# A helical minibinder against a Pseudomonas DUF2789 protein

Target, a DUF2789 domain-containing protein from an unclassified Pseudomonas: MDAPIHPFSEIFQQLGLNDDPVEIDRWLTTHGPLDNDVKLVDAPFWTDAQRAFLKENYIADSDWIVMIDQLNVALHEHKD

Starting binder, 73 residues: SSAEDDALQKFLKLNIPLLIKPIQLRQKEIASGKLSGRQKRRNRRIIRRTIKSLIAVIQRLIALLERKAAAAQ

Predicted complex (target, then binder):
Amino acid sequence: MDAPIHPFSEIFQQLGLNDDPVEIDRWLTTHGPLDNDVKLVDAPFWTDAQRAFLKENYIADSDWIVMIDQLNVALHEHKD
Amino acid sequence: SSAEDDALQKFLKLNIPLLIKPIQLRQKEIASGKLSGRQKRRNRRIIRRTIKSLIAVIQRLIALLERKAAAAQ
């Protein structure tokens, strides 16, 4: 297993958020779903530092892009 | 512990659709005819990384389920 495999929880740690699985589920339920036309980086609840991290790593071939994609899907997912 | 394993299992199961959906979306982008060659190559690289992550998550889930089955004996 040589490729960097960052678990989904690590993006929460990078954003300064609780990375416990139960707390991640709670956070996603609280802040999602975003309307389909709201881009991840444009969500109103990011701090300036969080938004900058997401924007920088979304554009580049970043090690974080896989987890950012996961976060984007998770925040746009409807869980009725 | 059993509670920790149940929480981990739920978390791994959450990861699988969150890895599959971006693959599908990026494949649709490639098929859309709207991407440049550079953008298509970028999407294919990201898809490959995402598939590697998906395989790792599935392997971890299989190992966890095997551990839980052994503990139930």
């Amino acid at each position: 297993m040589d490729a960097p495999i960052h678990p989904f929880s690590e993006i929460f740690q990078q954003l300064g958020l609780n990375d416990d699985p139960v707390e991640i589920d709670r956070w996603l339920t609280t802040h999602g779903p975003l309307d389909n036309d709201v881009k991840l980086v444009d969500a109103p609840f990011w701090t300036d530092a969080q938004r900058a991290f997401l924007k920088e790593n979304y554009i580049a071939d970043s090690d974080w892009i896989v987890m950012i994609d996961q976060l984007n899907v998770a925040l746009h997912e409807h869980k009725d | 512990s059993s509670a920790e394993d149940d929480a981990l299992q739920k978390f791994l199961k959450l990861n699988i659709p969150l890895l599959i959906k971006p693959i599908q979306l990026r494949q649709k982008e490639i098929a859309s005819g709207k991407l440049s060659g550079r953008q298509k190559r970028r999407n294919r690289r990201i898809i490959r990384r995402t598939i590697k992550s998906l395989i790792a998550v599935i392997q971890r889930l299989i190992a966890l389920l095997e551990r839980k089955a052994a503990a139930a004996q």

The site combined hydrophobic side chains of the target, including Phe8, Pro21, Ile24, Ile65, Val66 and Val73, with acidic ones such as Asp25, Asp61, Asp69 and Glu77. The binder's first helix ran from the target's Phe8 region across Gln70, Val73 and Asp69, while its second met Ile65, Val66 and the loop around Asp61. All structures and binding outcomes here were computed, and none was measured. Each mutant was made from the running best, initially the starting binder, and compared with it.

## The Asp61 loop and the hydrophobic surface

The Arg45→Met mutant was predicted to bind about as strongly as the starting binder. Arg45, on the second helix, had formed a salt bridge with the target's Asp61, which methionine only grazed. That ion pair appeared dispensable, and the running best was unchanged.

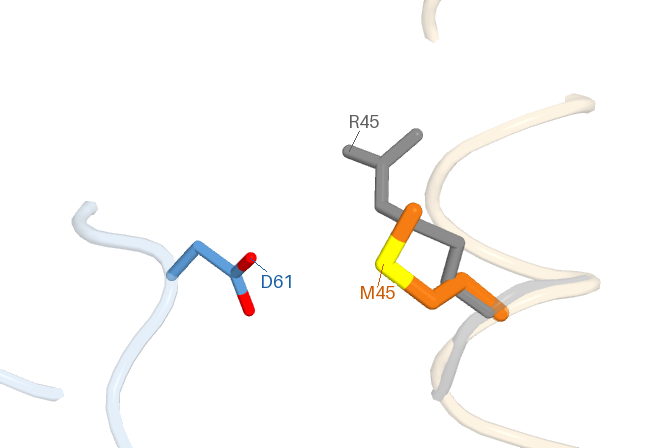
Arg45→Met beside the target's Asp61, with the old side chain gray, the new one orange and target residues blue. Throughout, dashed lines are the polar contacts of just the one model drawn; a bond that most other predictions lack is treated as absent in the text.

Under Leu18→Val, predicted binding was far worse. From the first helix, Leu18 had packed against the target's Phe8, Gln70, Val73 and Ala74. The shorter valine kept the last three but no longer reached Phe8. Lost reach with no compensating interaction may explain the drop, as may valine's poorer fit to a helix.

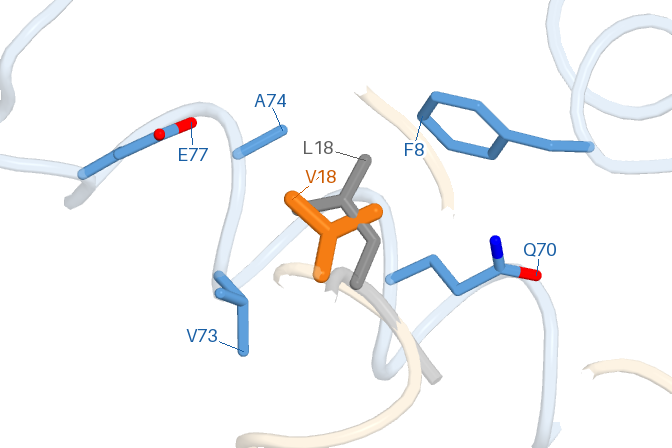
Leu18→Val with the target's Phe8, Gln70, Val73, Ala74 and Glu77.

Introducing Phe11→Leu, Arg26→Lys and Ile46→Leu together greatly decreased the predicted affinity. Phe11 had lain against the target's Phe8, Ser9, Pro21 and Ile24, whereas leucine held only Pro21. Lys26 preserved the salt bridge to the target's Asp69 and Leu46 the packing on its Ile65, although the binder's Arg42 lost a backbone hydrogen bond to Ala60. The missing ring was a plausible cause, but this mutant did not isolate it.

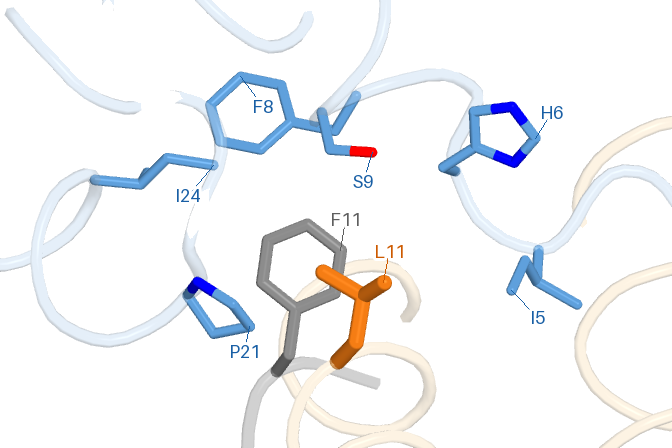
Phe11→Leu amid the target's Phe8, Ser9, Pro21 and Ile24.

## Acidic side chains and the periphery

The Arg49→Lys mutant bound the target about equally, by prediction. Arg49, on the second helix, had hydrogen-bonded to the backbone of the target's Ser62, while lysine formed salt bridges with Asp61 and Asp63. One polar attachment to the loop apparently replaced another, and arginine stayed.

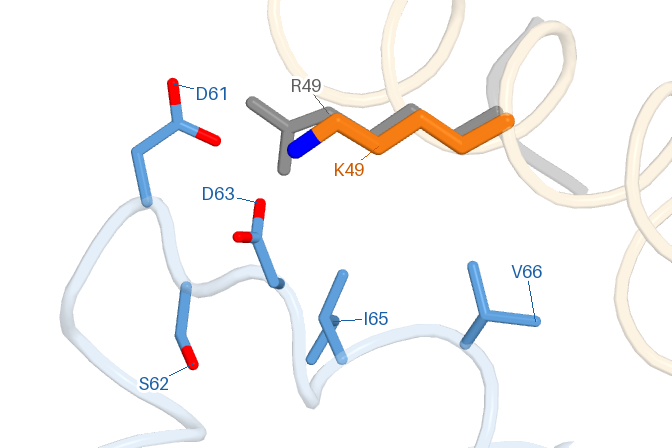
Arg49→Lys near the target's Asp61, Ser62 and Asp63.

Checked in silico, Arg26→Met looked like a large downgrade. Arg26, on the first helix, had paired with the target's Asp69, and with uncharged methionine the binder could not be placed reliably. This suggested that the salt bridge helped to anchor the complex.

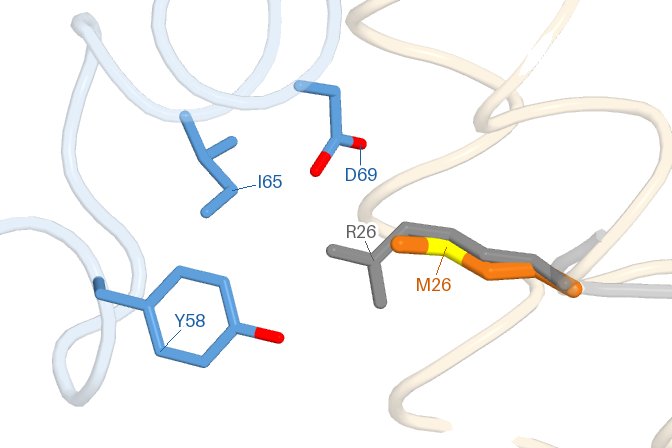
Arg26→Met laid onto the earlier design's pose, with the target's Tyr58, Ile65 and Asp69.

The Leu14→Lys mutant was predicted to bind more strongly, and it became the running best. Leu14, on the first helix, had made no consistent contact, but lysine reached the target's Asp25 to form a salt bridge. The new pairing seemingly outweighed both the nearby like charge of the target's Lys79 and the loss of a hydrogen bond from the binder's Asn15 to Gln70.

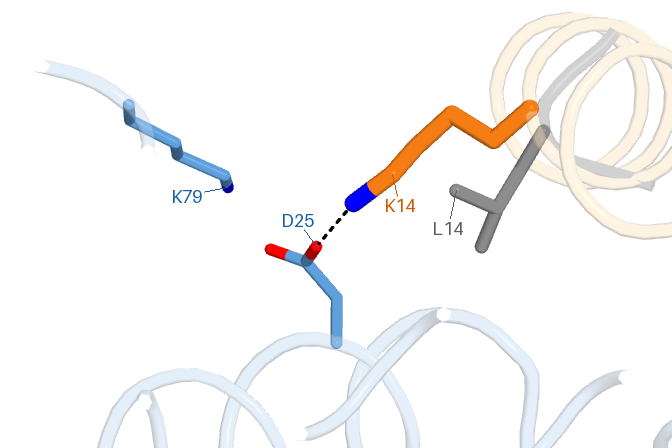
Leu14→Lys with the target's Asp25 and Lys79.

Under Lys68→Arg, computed binding was essentially unaffected. Neither side chain, late in the second helix, engaged the target steadily. A salt bridge appeared elsewhere, between the binder's Lys52 and the target's Asp2, without evident benefit, and the substitution was not kept.

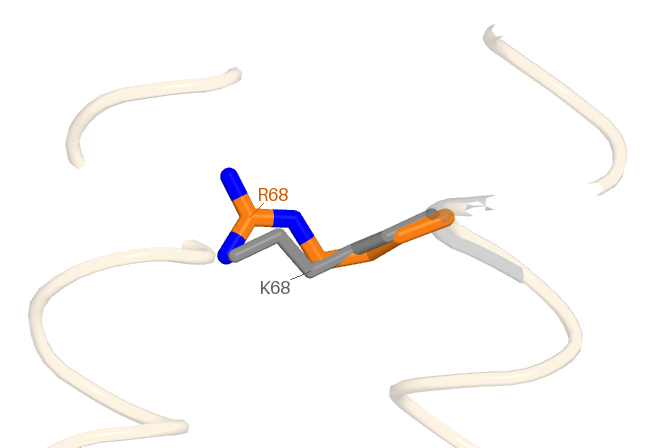
Lys68→Arg, with no target residue close enough to be drawn.

## Where the two helices met the target

Introducing Leu19→Phe, Ser53→Thr and Arg60→Pro sharply decreased the expected affinity. Leu19 had packed on the target's Gln70, whereas phenylalanine only brushed Gln70 and Pro7. Ser53 had skimmed the target's Val66, threonine settled against Pro7, and Pro60 lost arginine's hydrogen bond to the target's Ile5 backbone. The binder shifted, taking its Phe11 off Phe8, Pro21 and Ile24. Proline may have distorted the second helix, though the three effects could not be separated.

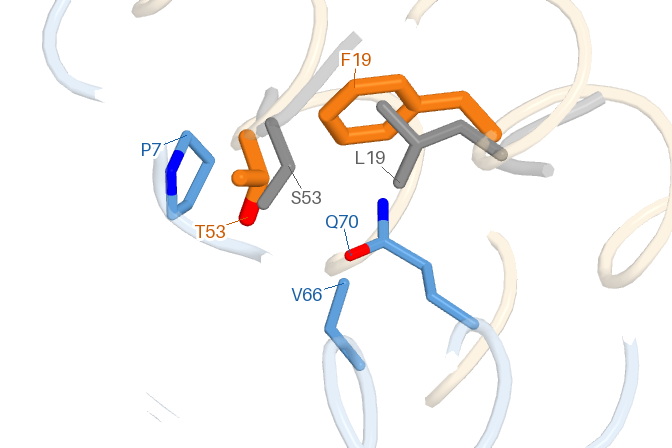
Ser53→Thr and Leu19→Phe with the target's Pro7, Val66 and Gln70.

The mutant carrying Leu18→His, Ala31→Arg and Ile46→Thr was expected to bind the target better, and all three substitutions entered the running best. His18 gave up leucine's contacts with the target's Phe8 and Gln70, kept Val73 and Ala74, and both packed against and hydrogen-bonded to Glu77. Position 31 made no steady contact before or after. Thr46 exchanged packing on the target's Ile65 for light touches on Asp61, Ile65, Val66 and Asp69. The binder's Asn15 also regained its bond to Gln70, and its Arg42 packed on Asp61. This mutant alone could not apportion the credit.

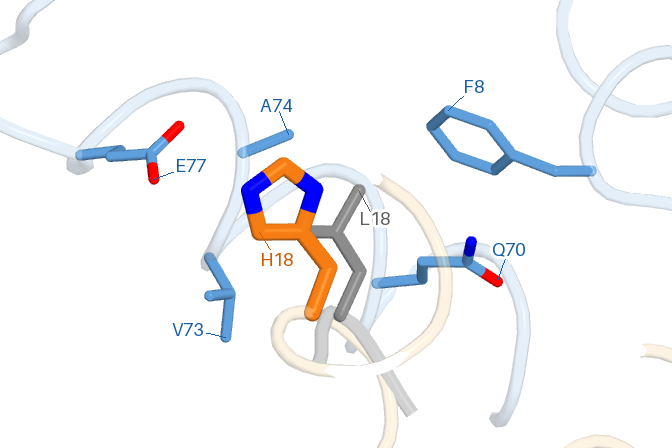
Leu18→His with the target's Phe8, Gln70, Val73, Ala74 and Glu77.

## Asp69, Ile65 and the adjoining loop

In silico, Arg26→Trp looked like a severe downgrade. Tryptophan offered bulk but no charge in place of the salt bridge to the target's Asp69, and no dependable binding arrangement emerged. Together with the methionine result, this pointed to a need for positive charge here.

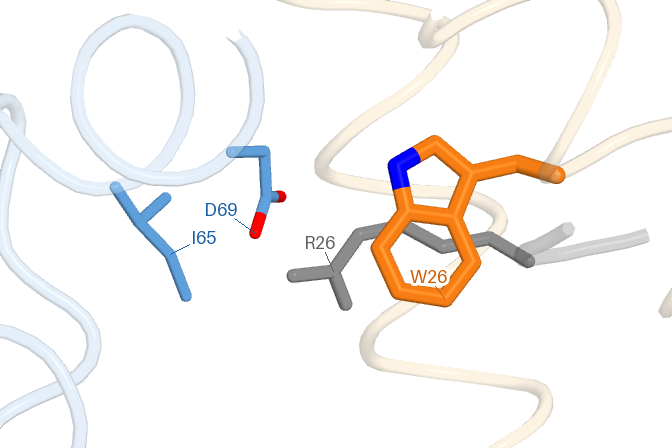
Arg26→Trp near the target's Ile65 and Asp69.

The Arg42→Lys mutant was predicted to bind about as strongly as the running best, which stayed in place. From the second helix, Arg42 had hydrogen-bonded to the target's backbone at Tyr58, Ile59 and Ala60 and packed on Asp61. Lysine kept only the Ile59 bond, while the binder's Ala56 gained packing on the target's Ile5. Arginine's fuller network did not seem essential.

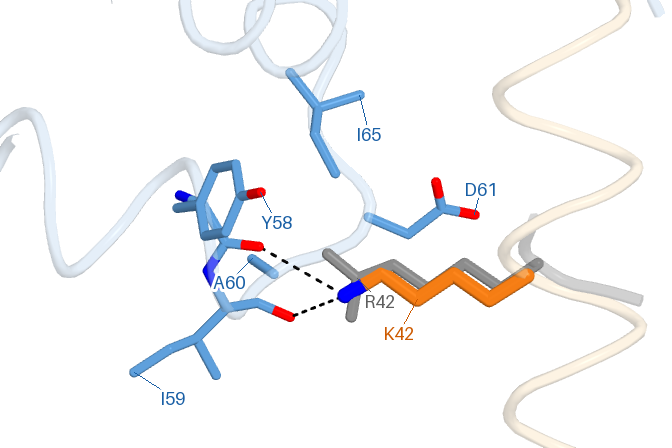
Arg42→Lys along the target's Tyr58, Ile59, Ala60 and Asp61.

Under Thr46→Tyr, modelled binding was much worse. Threonine had rested lightly among the target's Asp61, Ile65, Val66 and Asp69, and the tyrosine mutant had no well-defined position on the target. An aromatic ring may have been too large for this space.

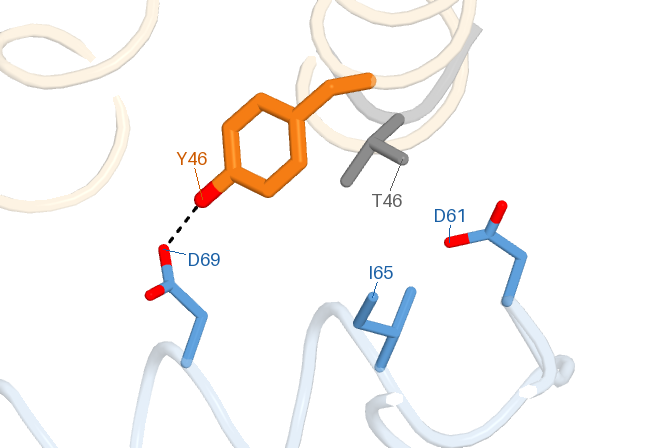
Thr46→Tyr with the target's Asp61, Ile65 and Asp69.

Introducing Asn15→Leu, Arg42→Lys and Thr46→Phe lowered the predicted affinity by a wide margin, again leaving the binder's placement uncertain. Asn15 had packed on the target's Phe8 and hydrogen-bonded to Gln70, a bond that leucine's side chain could not make. Since Lys42 alone had been tolerated and Tyr46 had not, the ring at position 46 was a natural suspect, but Leu15 may have contributed.

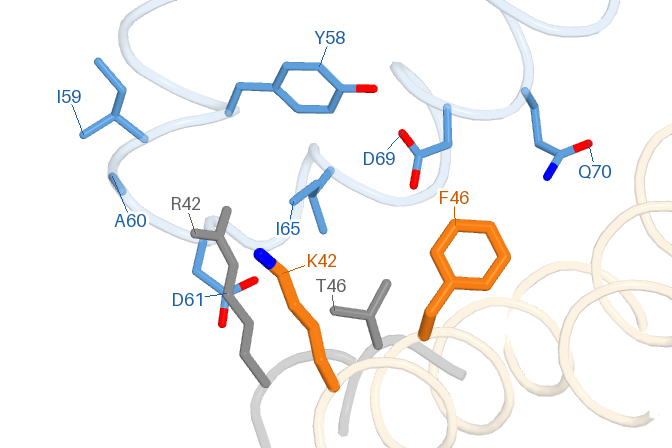
Arg42→Lys and Thr46→Phe near the target's Tyr58 to Asp61 stretch, Ile65 and Asp69.

## The Phe8 patch and Asp25

The Phe11→Met mutant was predicted to bind the target worse. Phenylalanine had packed against the target's Phe8, Pro21 and Ile24, but methionine, like leucine earlier, retained only Pro21. A new salt bridge from the binder's Lys10 to the target's Asp25 did not make up the difference. The patch apparently favored a broad ring over an aliphatic chain.

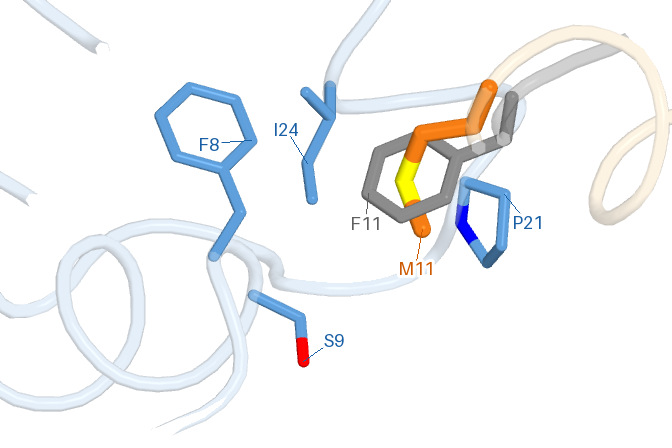
Phe11→Met with the target's Phe8, Ser9, Pro21 and Ile24.

Checked computationally, Lys10→Arg looked like a wash. Lys10, on the first helix, had only just reached the target's Asp25, and arginine made no lasting contact. There was seemingly little to lose here, and lysine stayed.

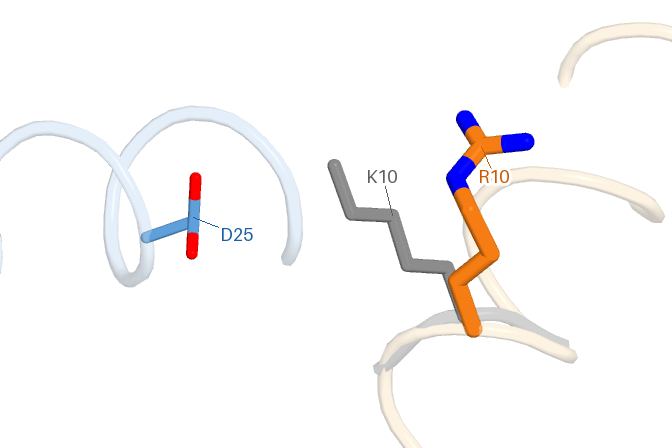
Lys10→Arg near the target's Asp25.

## Around Val73 and Glu77

The His18→Arg mutant was expected to bind about as strongly as the running best and was not carried forward. Arginine kept the packing on the target's Val73, Ala74 and Glu77, added Gln70, and replaced the hydrogen bond to Glu77 with a salt bridge. The binder's Asn15 lost its bond to Gln70. Either side chain seemed able to cover the nonpolar surface while satisfying the carboxylate.

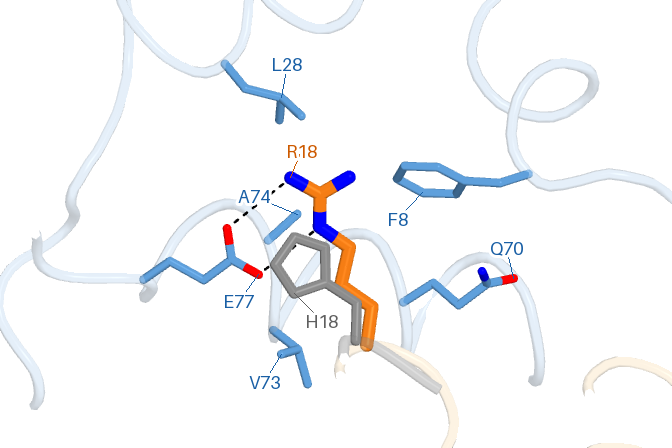
His18→Arg with the target's Gln70, Val73, Ala74 and Glu77.

Under His18→Leu, a return to the starting residue, predicted binding was worse. Leucine recovered the target's Phe8 and Gln70 but let go of Glu77, and the binder's Asn15 again lost its hydrogen bond. This reversal isolated histidine as a contributor to the earlier triple mutant's gain, and suggested that engaging Glu77 was worth more than reaching Phe8.

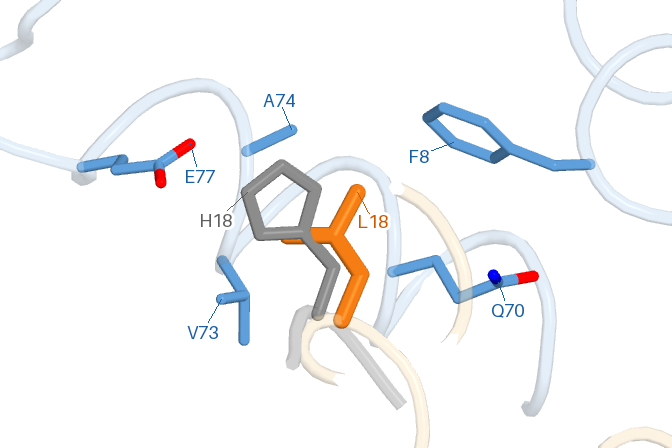
His18→Leu with the target's Phe8, Gln70, Val73, Ala74 and Glu77.

Introducing Pro22→Ala increased the computed affinity, and this mutant became the running best. Pro22 had packed on the target's Asp69 and Val73, and alanine kept only Asp69. The binder's Arg42 also lost its Tyr58 backbone bond and its packing on Asp61, so the contacts did not explain the gain. Possibly alanine steadied the first helix by restoring the backbone hydrogen bond that proline cannot donate.

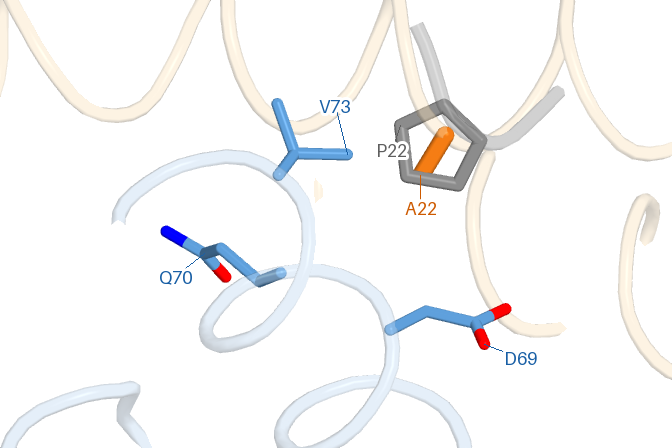
Pro22→Ala with the target's Asp69, Gln70 and Val73.

The His18→Phe mutant bound the target worse, according to the prediction. Phenylalanine packed against the same target residues as histidine, Val73, Ala74 and Glu77, but could not hydrogen-bond to Glu77. This close comparison suggested that histidine's polarity mattered beyond its ring shape.

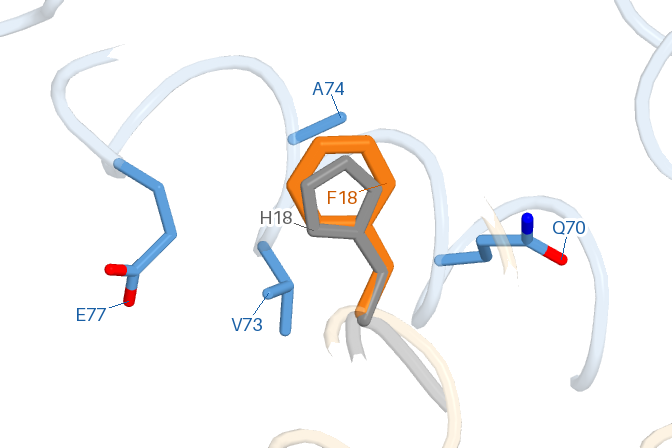
His18→Phe with the target's Gln70, Val73, Ala74 and Glu77.

## The complete interface

The best design overall carried Leu14→Lys, Leu18→His, Pro22→Ala, Ala31→Arg and Ile46→Thr. It was predicted to bind far better than the starting binder, with a confidently modelled interface.

Final binder: SSAEDDALQKFLKKNIPHLIKAIQLRQKEIRSGKLSGRQKRRNRRTIRRTIKSLIAVIQRLIALLERKAAAAQ

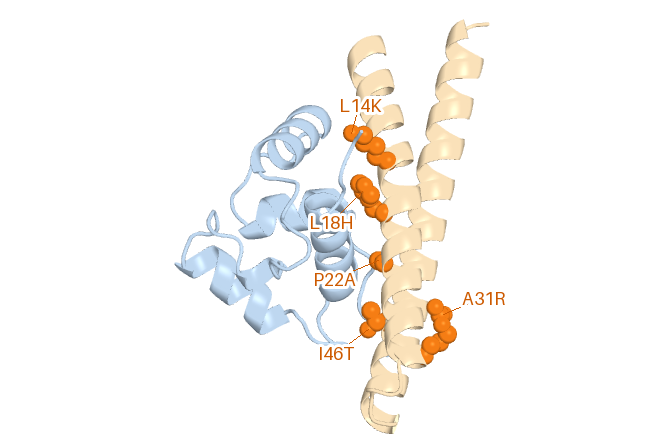
The final complex, with the target pale blue, the binder pale orange and the side chains that differ from the start as orange spheres.

The predictions favored a binder whose first helix combined hydrophobic packing with well-placed partners for the target's carboxylates. Position 11 was best served by phenylalanine, covering the target's Phe8, Pro21 and Ile24. Lysine at 14 paired with Asp25, and arginine at 26 with Asp69. Position 18 called for a side chain that could lie on Val73 and Ala74 while bonding to Glu77, as histidine and arginine did. Alanine was preferred to proline at 22.

On the second helix, the binder's Thr46 and Thr50 packed on the target's Ile65 and Val66. Positions 42, 45 and 49, facing the Asp61 loop, were more forgiving, each tolerating the single substitution tried there. The predictions argued against uncharged residues at 26, aliphatic replacements at 11, purely nonpolar side chains at 18, especially valine, and large aromatic rings at 46.